Side-chain replacements in a minibinder against NsrR

The target is the HTH-type transcriptional repressor NsrR: MKLNRSTDMALRIAMLTAASPARTTVDELATQLALPRSHVAKVVQRLQRLGVLVTIRGRSGGVAFAEHAGELTVGHVVRAFEGDGEVVNCEQPACPLVAGCRLRGELRRAQAAFLAVLDGVRLGDLADGAAGPLLLALGAPPVRP

The starting design is a minibinder of 63 residues: MSLAERIDEALDKYDDMGMKEPSLKLYFELFLDNNGYDDDEDYIEEYPDLYKEFEKIWKKRKA

In silico complex, binder last:
């Protein structure tokens, strides 16, 4: 199982911005992540709608981790970017066992457990000491709670 | 709110994101994504009237 590219990028941007008190820009994020600017801009816009990031108006405008966004969870971001899809597609092709299927039920429980773990992880905690070495390698200072 | 007003408001937001020399295409892709339009590779062919209005306003702001 793997997160789609936009979800992975969203979590990395959230970690980078949570780790730094200073504003950044889409151009700076695109350089740091080695990704196309257009892709990063779209993810930043979605994170703004989600309340993770804010834009800062003015001649030195930019992007920053939103006030209180540290209380949002990794699970919240993952759900927003991945949607409600099930791990298996029991409808295409149609599975004759779909009604009462034990395997589908177990996979639903596993997916729920995956998200439940991530619902226990706050974005503010990701920039903490455990993430420090990676964030330093990308040039972002650790965020102190 | 009119289409022109929505485009103008969106362009203000995009200018605040810190992109050096942003392209018209990039801003149009952001607008489509934010407003529920499909932003596939053929989006200009799919939404030609919207693109023309967007381009008109974008050019006026740069003049």
């Amino acid at each position: 199982m793997k997160l789609n590219r936009s979800t992975d990028m969203a979590l990395r941007i959230a970690m980078l911005t949570a780790a730094s008190p200073a504003r950044t820009t889409v151009d700076e994020l695109a350089t740091q992540l080695a990704l196309p600017r257009s892709h990063v801009a779209k993810v930043v816009q979605r994170l703004q709608r989600l309340g993770v990031l804010v834009t800062i108006r003015g001649r030195s405008g930019g992007v920053a981790f939103a006030e209180h966004a540290g209380e949002l969870t990794v699970g919240h971001v993952v759900r927003a970017f991945e949607g409600d899809g099930e791990v298996v597609n029991c409808e295409q092709p149609a599975c004759p066992l779909v009604a009462g299927c034990r395997l589908r039920g177990e996979l639903r429980r596993a997916q729920a457990a995956f998200l439940a773990v991530l619902d226990g992880v706050r974005l503010g905690d990701l920039a903490d000491g455990a993430a420090g070495p990676l964030l330093l390698a990308l040039g972002a200072p650790p965020v102190r709670p | 709110m009119s289409l022109a007003e929505r485009i103008d408001e969106a362009l203000d937001k995009y200018d605040d994101m810190g992109m050096k020399e942003p392209s018209l295409k990039l801003y149009f892709e952001l607008f489509l994504d934010n407003n529920g339009y499909d932003d596939d590779e053929d989006y200009i062919e799919e939404y030609p009237d919207l693109y023309k209005e967007f381009e008109k306003i974008w050019k006026k702001r740069k003049a």

The site on NsrR combines nonpolar V26, A41, V44 and V63, polar Q45 and Q48, and positively charged R37, K42, R46 and R49, most of them on helices. A strand and loop add T55, I56, R57 and G62. The binder meets this surface with its first two helices and adjoining loops. All structures and binding effects described here are computed, and none is measured.

In the starting binder, M17 lies against target V26 and Q45, and the backbones of M17 and G18 hydrogen-bond to target V26 and D27. Binder L30 touches target A41, K42 and Q45, while N34 reaches target Q45 and R49. What happens with M to I at position 17, G to I at 18, L to H at 30 and N to Q at 34?

Result: The variant is expected to be a much weaker binder and is dropped. It cannot be placed reliably on the target, so its contacts are unknown. Branched isoleucines may distort the backbone pairing, or histidine may suit leucine's nonpolar contacts poorly.

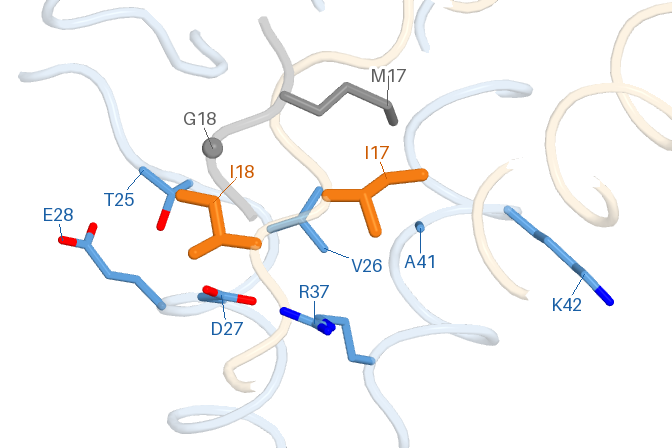
M to I at position 17 and G to I at 18, overlaid on the earlier pose near target V26 and D27, with old side chains gray, new ones orange and target residues blue. Only one of the repeated predictions is pictured each time, with dashes for its possible hydrogen bonds; the text goes by what most predictions agree on, which may be fewer bonds.

Besides the contacts of G18 and L30, binder S23 grazes target R37, and binder D39 forms a salt bridge with target K42. What about G to R at position 18, S to Q at 23, L to F at 30 and D to E at 39?

Result: The calculation strongly disfavors this set, and the starting design stays. No dependable complex emerges. Arginine may be unable to follow a turn that glycine allows, although any of the replacements could contribute.

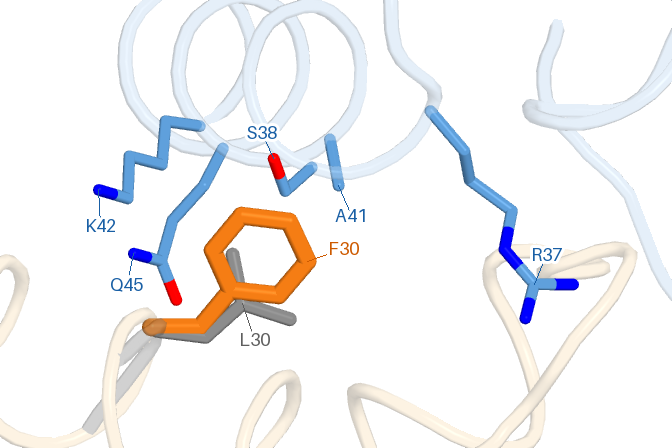
L to F at position 30, superimposed on the earlier pose beside target A41, K42 and Q45.

K13, in the binder's first helix, has no lasting contact with the target. What does K to N at position 13 do?

Result: This replacement is predicted to strengthen binding and is kept. N13 hydrogen-bonds to target Q48 and T55, and binder Y14 now rests against target Q45. A short amide that both donates and accepts hydrogen bonds probably fits these polar partners better than a long, mobile lysine.

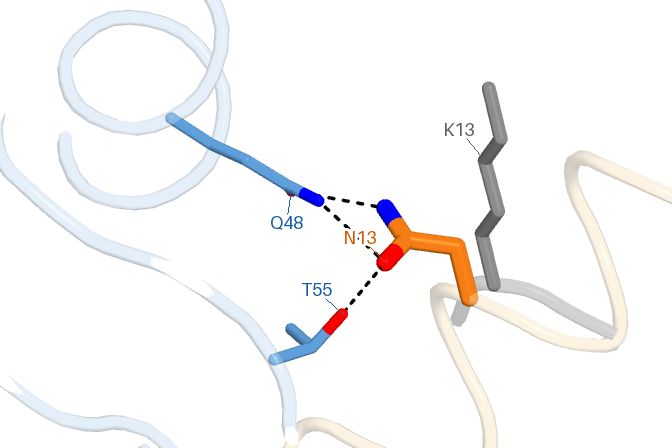
K to N at position 13, with target Q48 and T55.

Binder E21 has a backbone hydrogen bond with target R37, and L26 touches target S38. Binder L30 covers target A41, K42 and Q45, the last shared with N34. How does the design fare with E to T at position 21, L to M at 26, L to V at 30 and N to E at 34?

Result: Weaker binding is predicted, so the variant is set aside. E34 gains a salt bridge with target R49 and M26 reaches target R37, but binder V30 and Y14 lack the earlier hydrogen bonds to target Q45. Those losses may outweigh the gains, even though E34 bonds to Q45 itself.

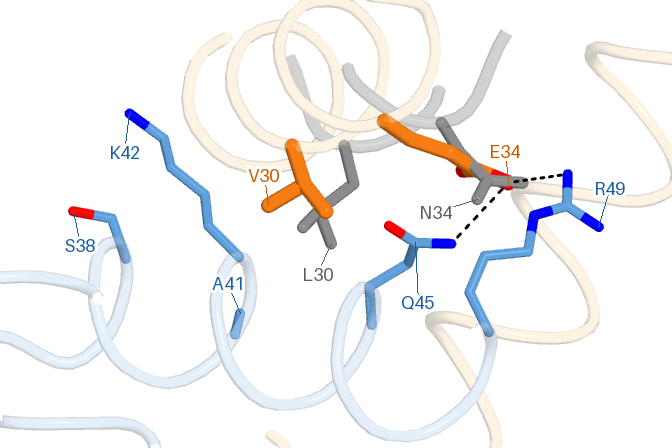
L to V at position 30 and N to E at 34, with target A41, K42, Q45 and R49.

The binder's loop residue M19 nestles against target V26, R37 and A41. What follows from M to I at position 19?

Result: The replacement is predicted to be deleterious, and methionine stays. I19 still touches target V26 and R37 but misses A41. Both side chains are nonpolar, which suggests that methionine's length and flexibility matter here.

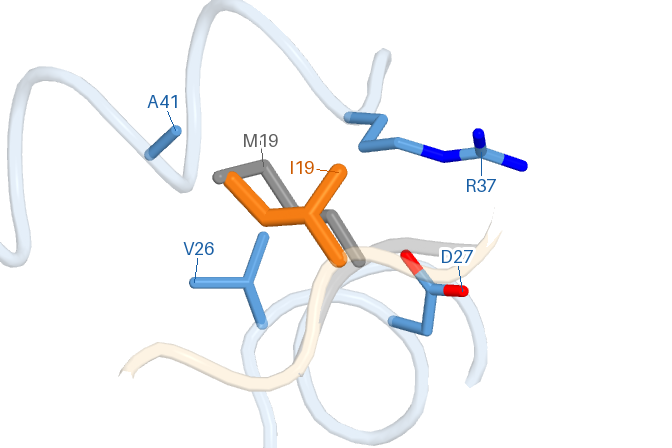
M to I at position 19, with target V26, R37 and A41.

Binder D16 lies against target I56 and R57 and pairs its backbone with target G62. Binder E21 bonds to target R37, while E46 and I57 of the binder have no steady partner on the target. What comes of D to S at position 16, E to N at 21, E to K at 46 and I to V at 57?

Result: The calculation favors the variant, which becomes the best design so far. S16 keeps target R57 and G62, N21 only brushes target R37, and binder D33 gains a salt bridge with target R46. That bridge may help, but other contacts fade, and no single replacement can be credited.

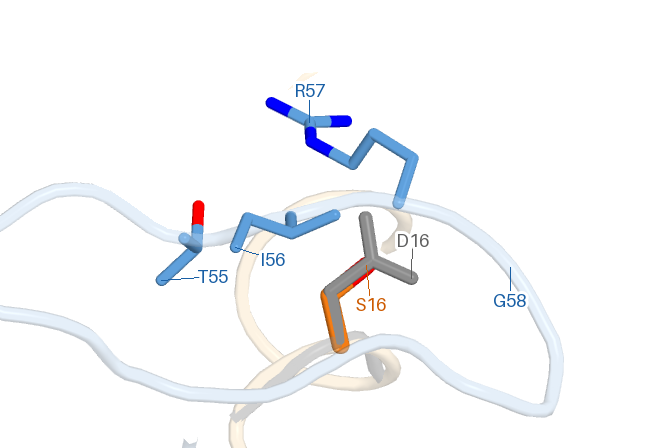
D to S at position 16, with target T55, I56 and R57.

Binder E29 forms a salt bridge with target K42, which L30 also touches, and G18 pairs with the backbone of target D27. What is the effect of G to R at position 18, E to Q at 29 and L to W at 30?

Result: Binding is predicted to weaken greatly, and nothing is kept. The binder's placement is too uncertain to show contacts. Losing glycine, removing a negative charge and crowding the helix face with tryptophan are all plausible causes.

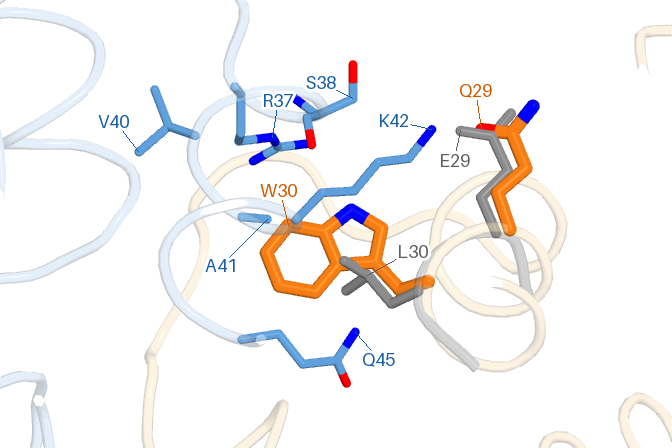
L to W at position 30 and E to Q at 29, overlaid on the earlier pose near target A41, K42 and Q45.

On the binder's second helix, E29 and D33 pair with the charges of target K42 and R46, respectively. What changes with E to D at position 29 and D to S at 33?

Result: The pair is predicted to be about neutral and is not adopted. D29 preserves the bridge to target K42, while S33 gives up target R46 and leans on K42. The R46 bridge may therefore be dispensable, unless opposing effects cancel.

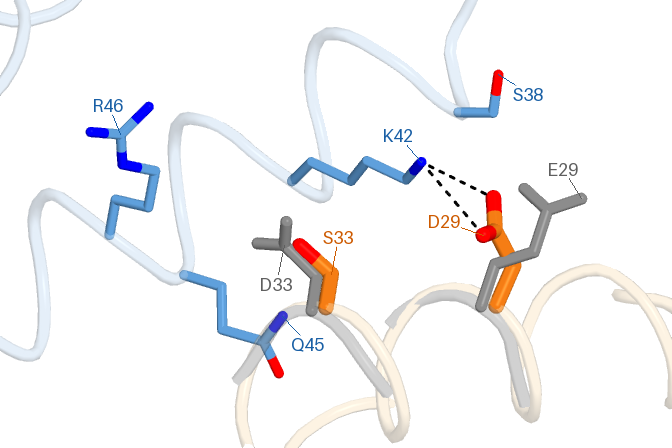
D to S at position 33 and E to D at 29, with target K42 and R46.

Binder L30 sits against target A41 and K42, with a backbone hydrogen bond to Q45, and binder D39 offsets the charge of K42. How do L to I at position 30 and D to H at 39 compare?

Result: This variant is expected to be a weaker binder and is discarded. I30 retains only target A41, H39 makes a hydrogen bond in place of the salt bridge, and binder Y14 loses its hydrogen bond to target Q45 as N13 gains one. A looser hold on target K42 is a likely cost.

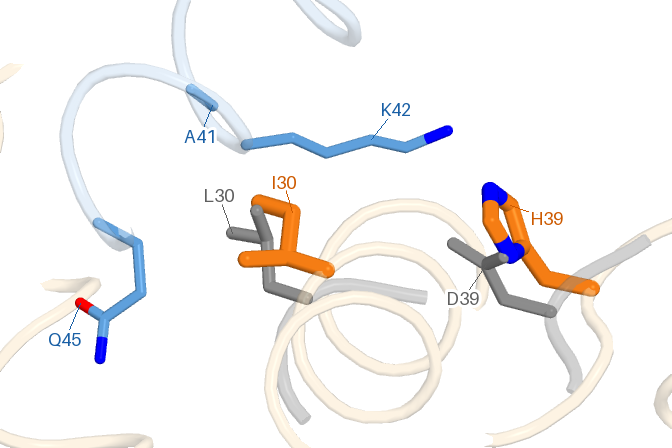
L to I at position 30 and D to H at 39, with target A41, K42 and Q45.

Binder S16 contacts target R57 and G62, whereas binder Y43 and A63 make no persistent contact. What happens with S to L at position 16, Y to S at 43 and A to Q at 63?

Result: Together they are predicted to be beneficial, and all are carried forward. L16 spreads across target T55, I56 and R57 while keeping the backbone bond to G62. Leucine covering the nonpolar parts of those residues is the likeliest explanation, though it is not tested alone.

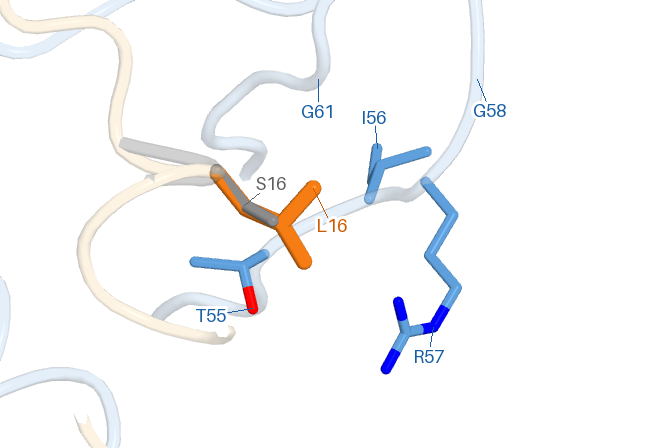
S to L at position 16, with target T55, I56 and R57.

Binder N13 hydrogen-bonds to target Q48 and T55, N34 touches target Q45, and D39 pairs with target K42. What about N to Y at position 13, N to E at 34 and D to S at 39?

Result: The variant is strongly disfavored by the calculation and is dropped. Y13 merely skims target T55, and S39 holds target K42 through hydrogen bonds without a matching charge. E34 again bridges to target R49, apparently too little to make up for these losses.

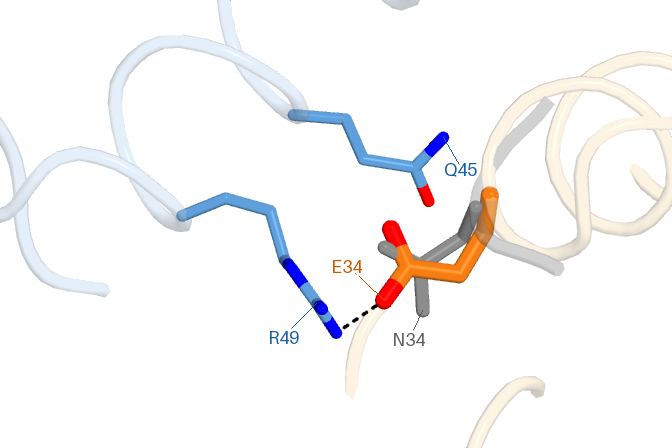
N to E at position 34, with target Q45 and R49.

Binder G18 bonds to the backbone of target D27, E29 pairs with target K42, and N34 rests on target Q45. Where do G to D at position 18, E to R at 29 and N to H at 34 lead?

Result: A much weaker binder is expected, and the best design so far stands. D18 touches target T25 but loses the backbone bond, R29 finds no stable partner, and H34 stays on target Q45. Repulsion between R29 and target K42 and a disturbed loop could both contribute.

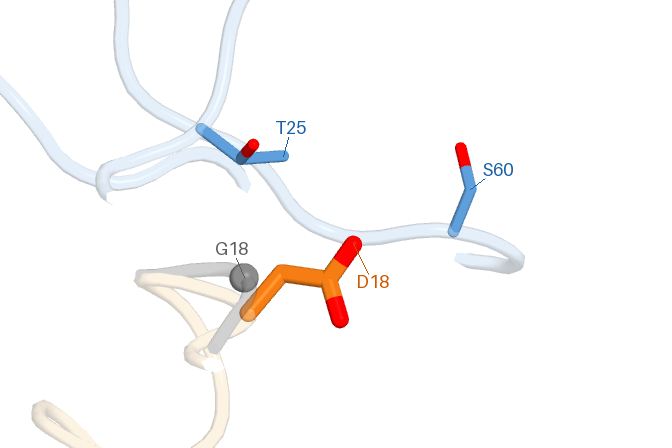
G to D at position 18, with target T25 and S60.

Binder N13 engages target Q48 and T55, L16 covers target T55 through R57, and D39 bridges to target K42. Binder K62 has no regular contact. What follows from N to K at position 13, L to G at 16, D to S at 39 and K to Y at 62?

Result: The set is predicted to be highly deleterious and is rejected. K13 hardly reaches target Q48 and T55, G16 keeps only the backbone bond to target G62, and S39 trades the salt bridge for hydrogen bonds. Y62 adds no contact, so the combined losses probably explain the decline.

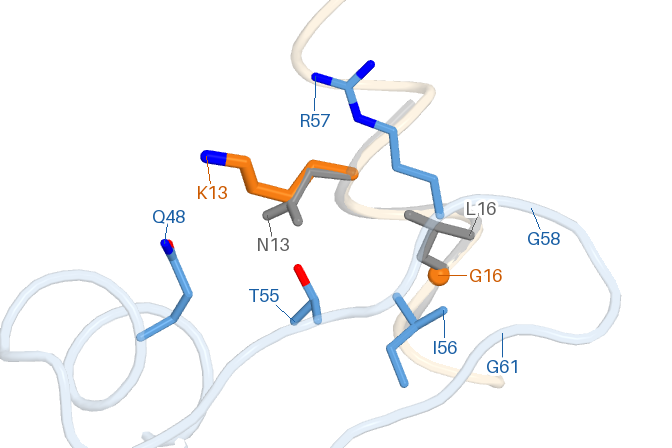
L to G at position 16 and N to K at 13, with target Q48, T55, I56 and R57.

In the binder's loop, M19 touches target V26, R37 and A41, and K20 makes backbone hydrogen bonds with target D27 and R37. What do M to W at position 19 and K to W at 20 do?

Result: They are predicted to weaken binding sharply, and neither is retained. There is no trustworthy bound arrangement to inspect, but adjacent tryptophans may be too bulky for a loop lying so close to the target.

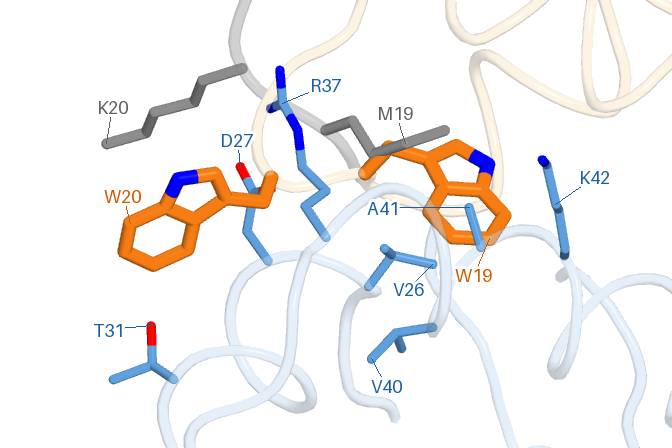
M to W at position 19 and K to W at 20, superimposed on the earlier pose near target V26, D27, R37 and A41.

Binder L16 lies along target T55 through R57, M19 meets target V26, R37 and A41, and binder S43 has no lasting contact. How does the design respond to L to Y at position 16, M to D at 19 and S to D at 43?

Result: The calculation heavily disfavors this variant, which is left behind. Its position on the target is unresolved. Burying a charged aspartate beside target V26 would plausibly be costly, and tyrosine may also fit poorly.

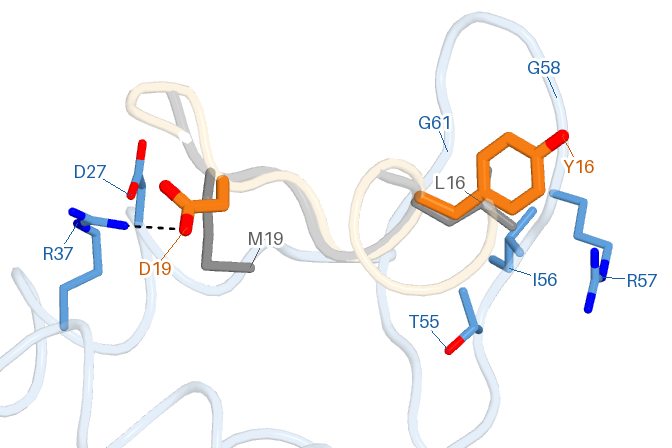
L to Y at position 16 and M to D at 19, with target R37, T55, I56 and R57.

Binder M17 sits among target V26, V44, Q45 and V63 and shares a backbone bond with V26, while binder N34 touches target Q45. What comes of M to Y at position 17 and N to G at 34?

Result: The variant is expected to be a stronger binder, and both replacements are kept. Y17 retains target V26, V44 and Q45, exchanges V63 for T55, and hydrogen-bonds to Q48. G34 makes a backbone hydrogen bond to target R49, although binder G18 loses its bond to target D27. Tyrosine seems suited to this spot, with a ring for packing and a hydroxyl for the polar edge, but its effect cannot be separated from glycine's.

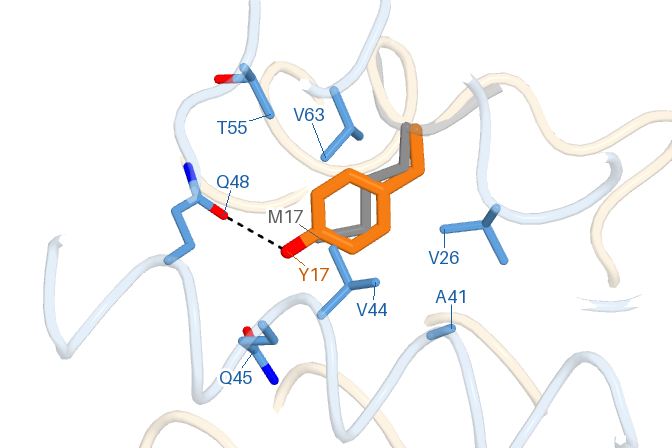
M to Y at position 17, with target V26, V44, Q45, Q48 and T55.

This last variant is the best overall and is predicted to bind far more strongly than the starting design. It carries N13, L16, Y17, N21, G34, S43, K46, V57 and Q63, and its sequence is: MSLAERIDEALDNYDLYGMKNPSLKLYFELFLDGNGYDDDEDSIEKYPDLYKEFEKVWKKRKQ

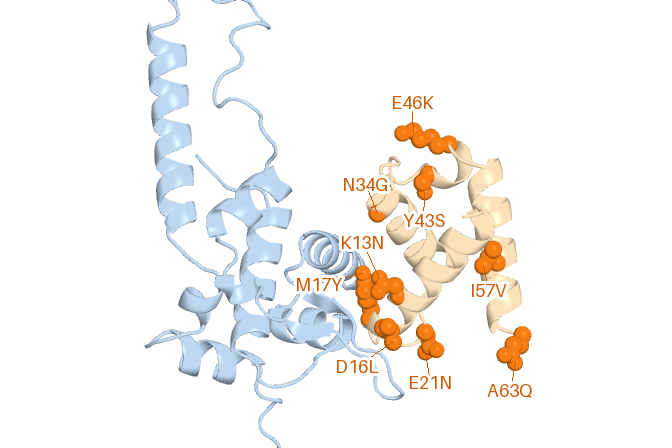
The whole final complex, with the target pale blue, the binder pale orange and side chains that differ from the start as orange spheres.

What does NsrR want from a binder? On the first helix, the predictions favor a short amide at position 13 for target Q48 and T55, the only gain shown by a lone replacement. They also favor designs with Y14 against target Q45, leucine at 16 across target T55 through R57, and tyrosine at 17 between target V26 and Q48. In the loop they favor glycine at 18 and flexible, nonpolar methionine at 19. Around target K42, the preferred binder has leucine at 30 and acidic side chains at 29 and 39, with either D or E apparently tolerated at 29.

The predictions argue against isoleucine at binder position 19. With less certainty, because these replacements come in groups, they also discourage any side chain at 18, charge at 19, tryptophans at 19 and 20, rings or beta-branched residues at 30, and loss of the negative charges facing target K42.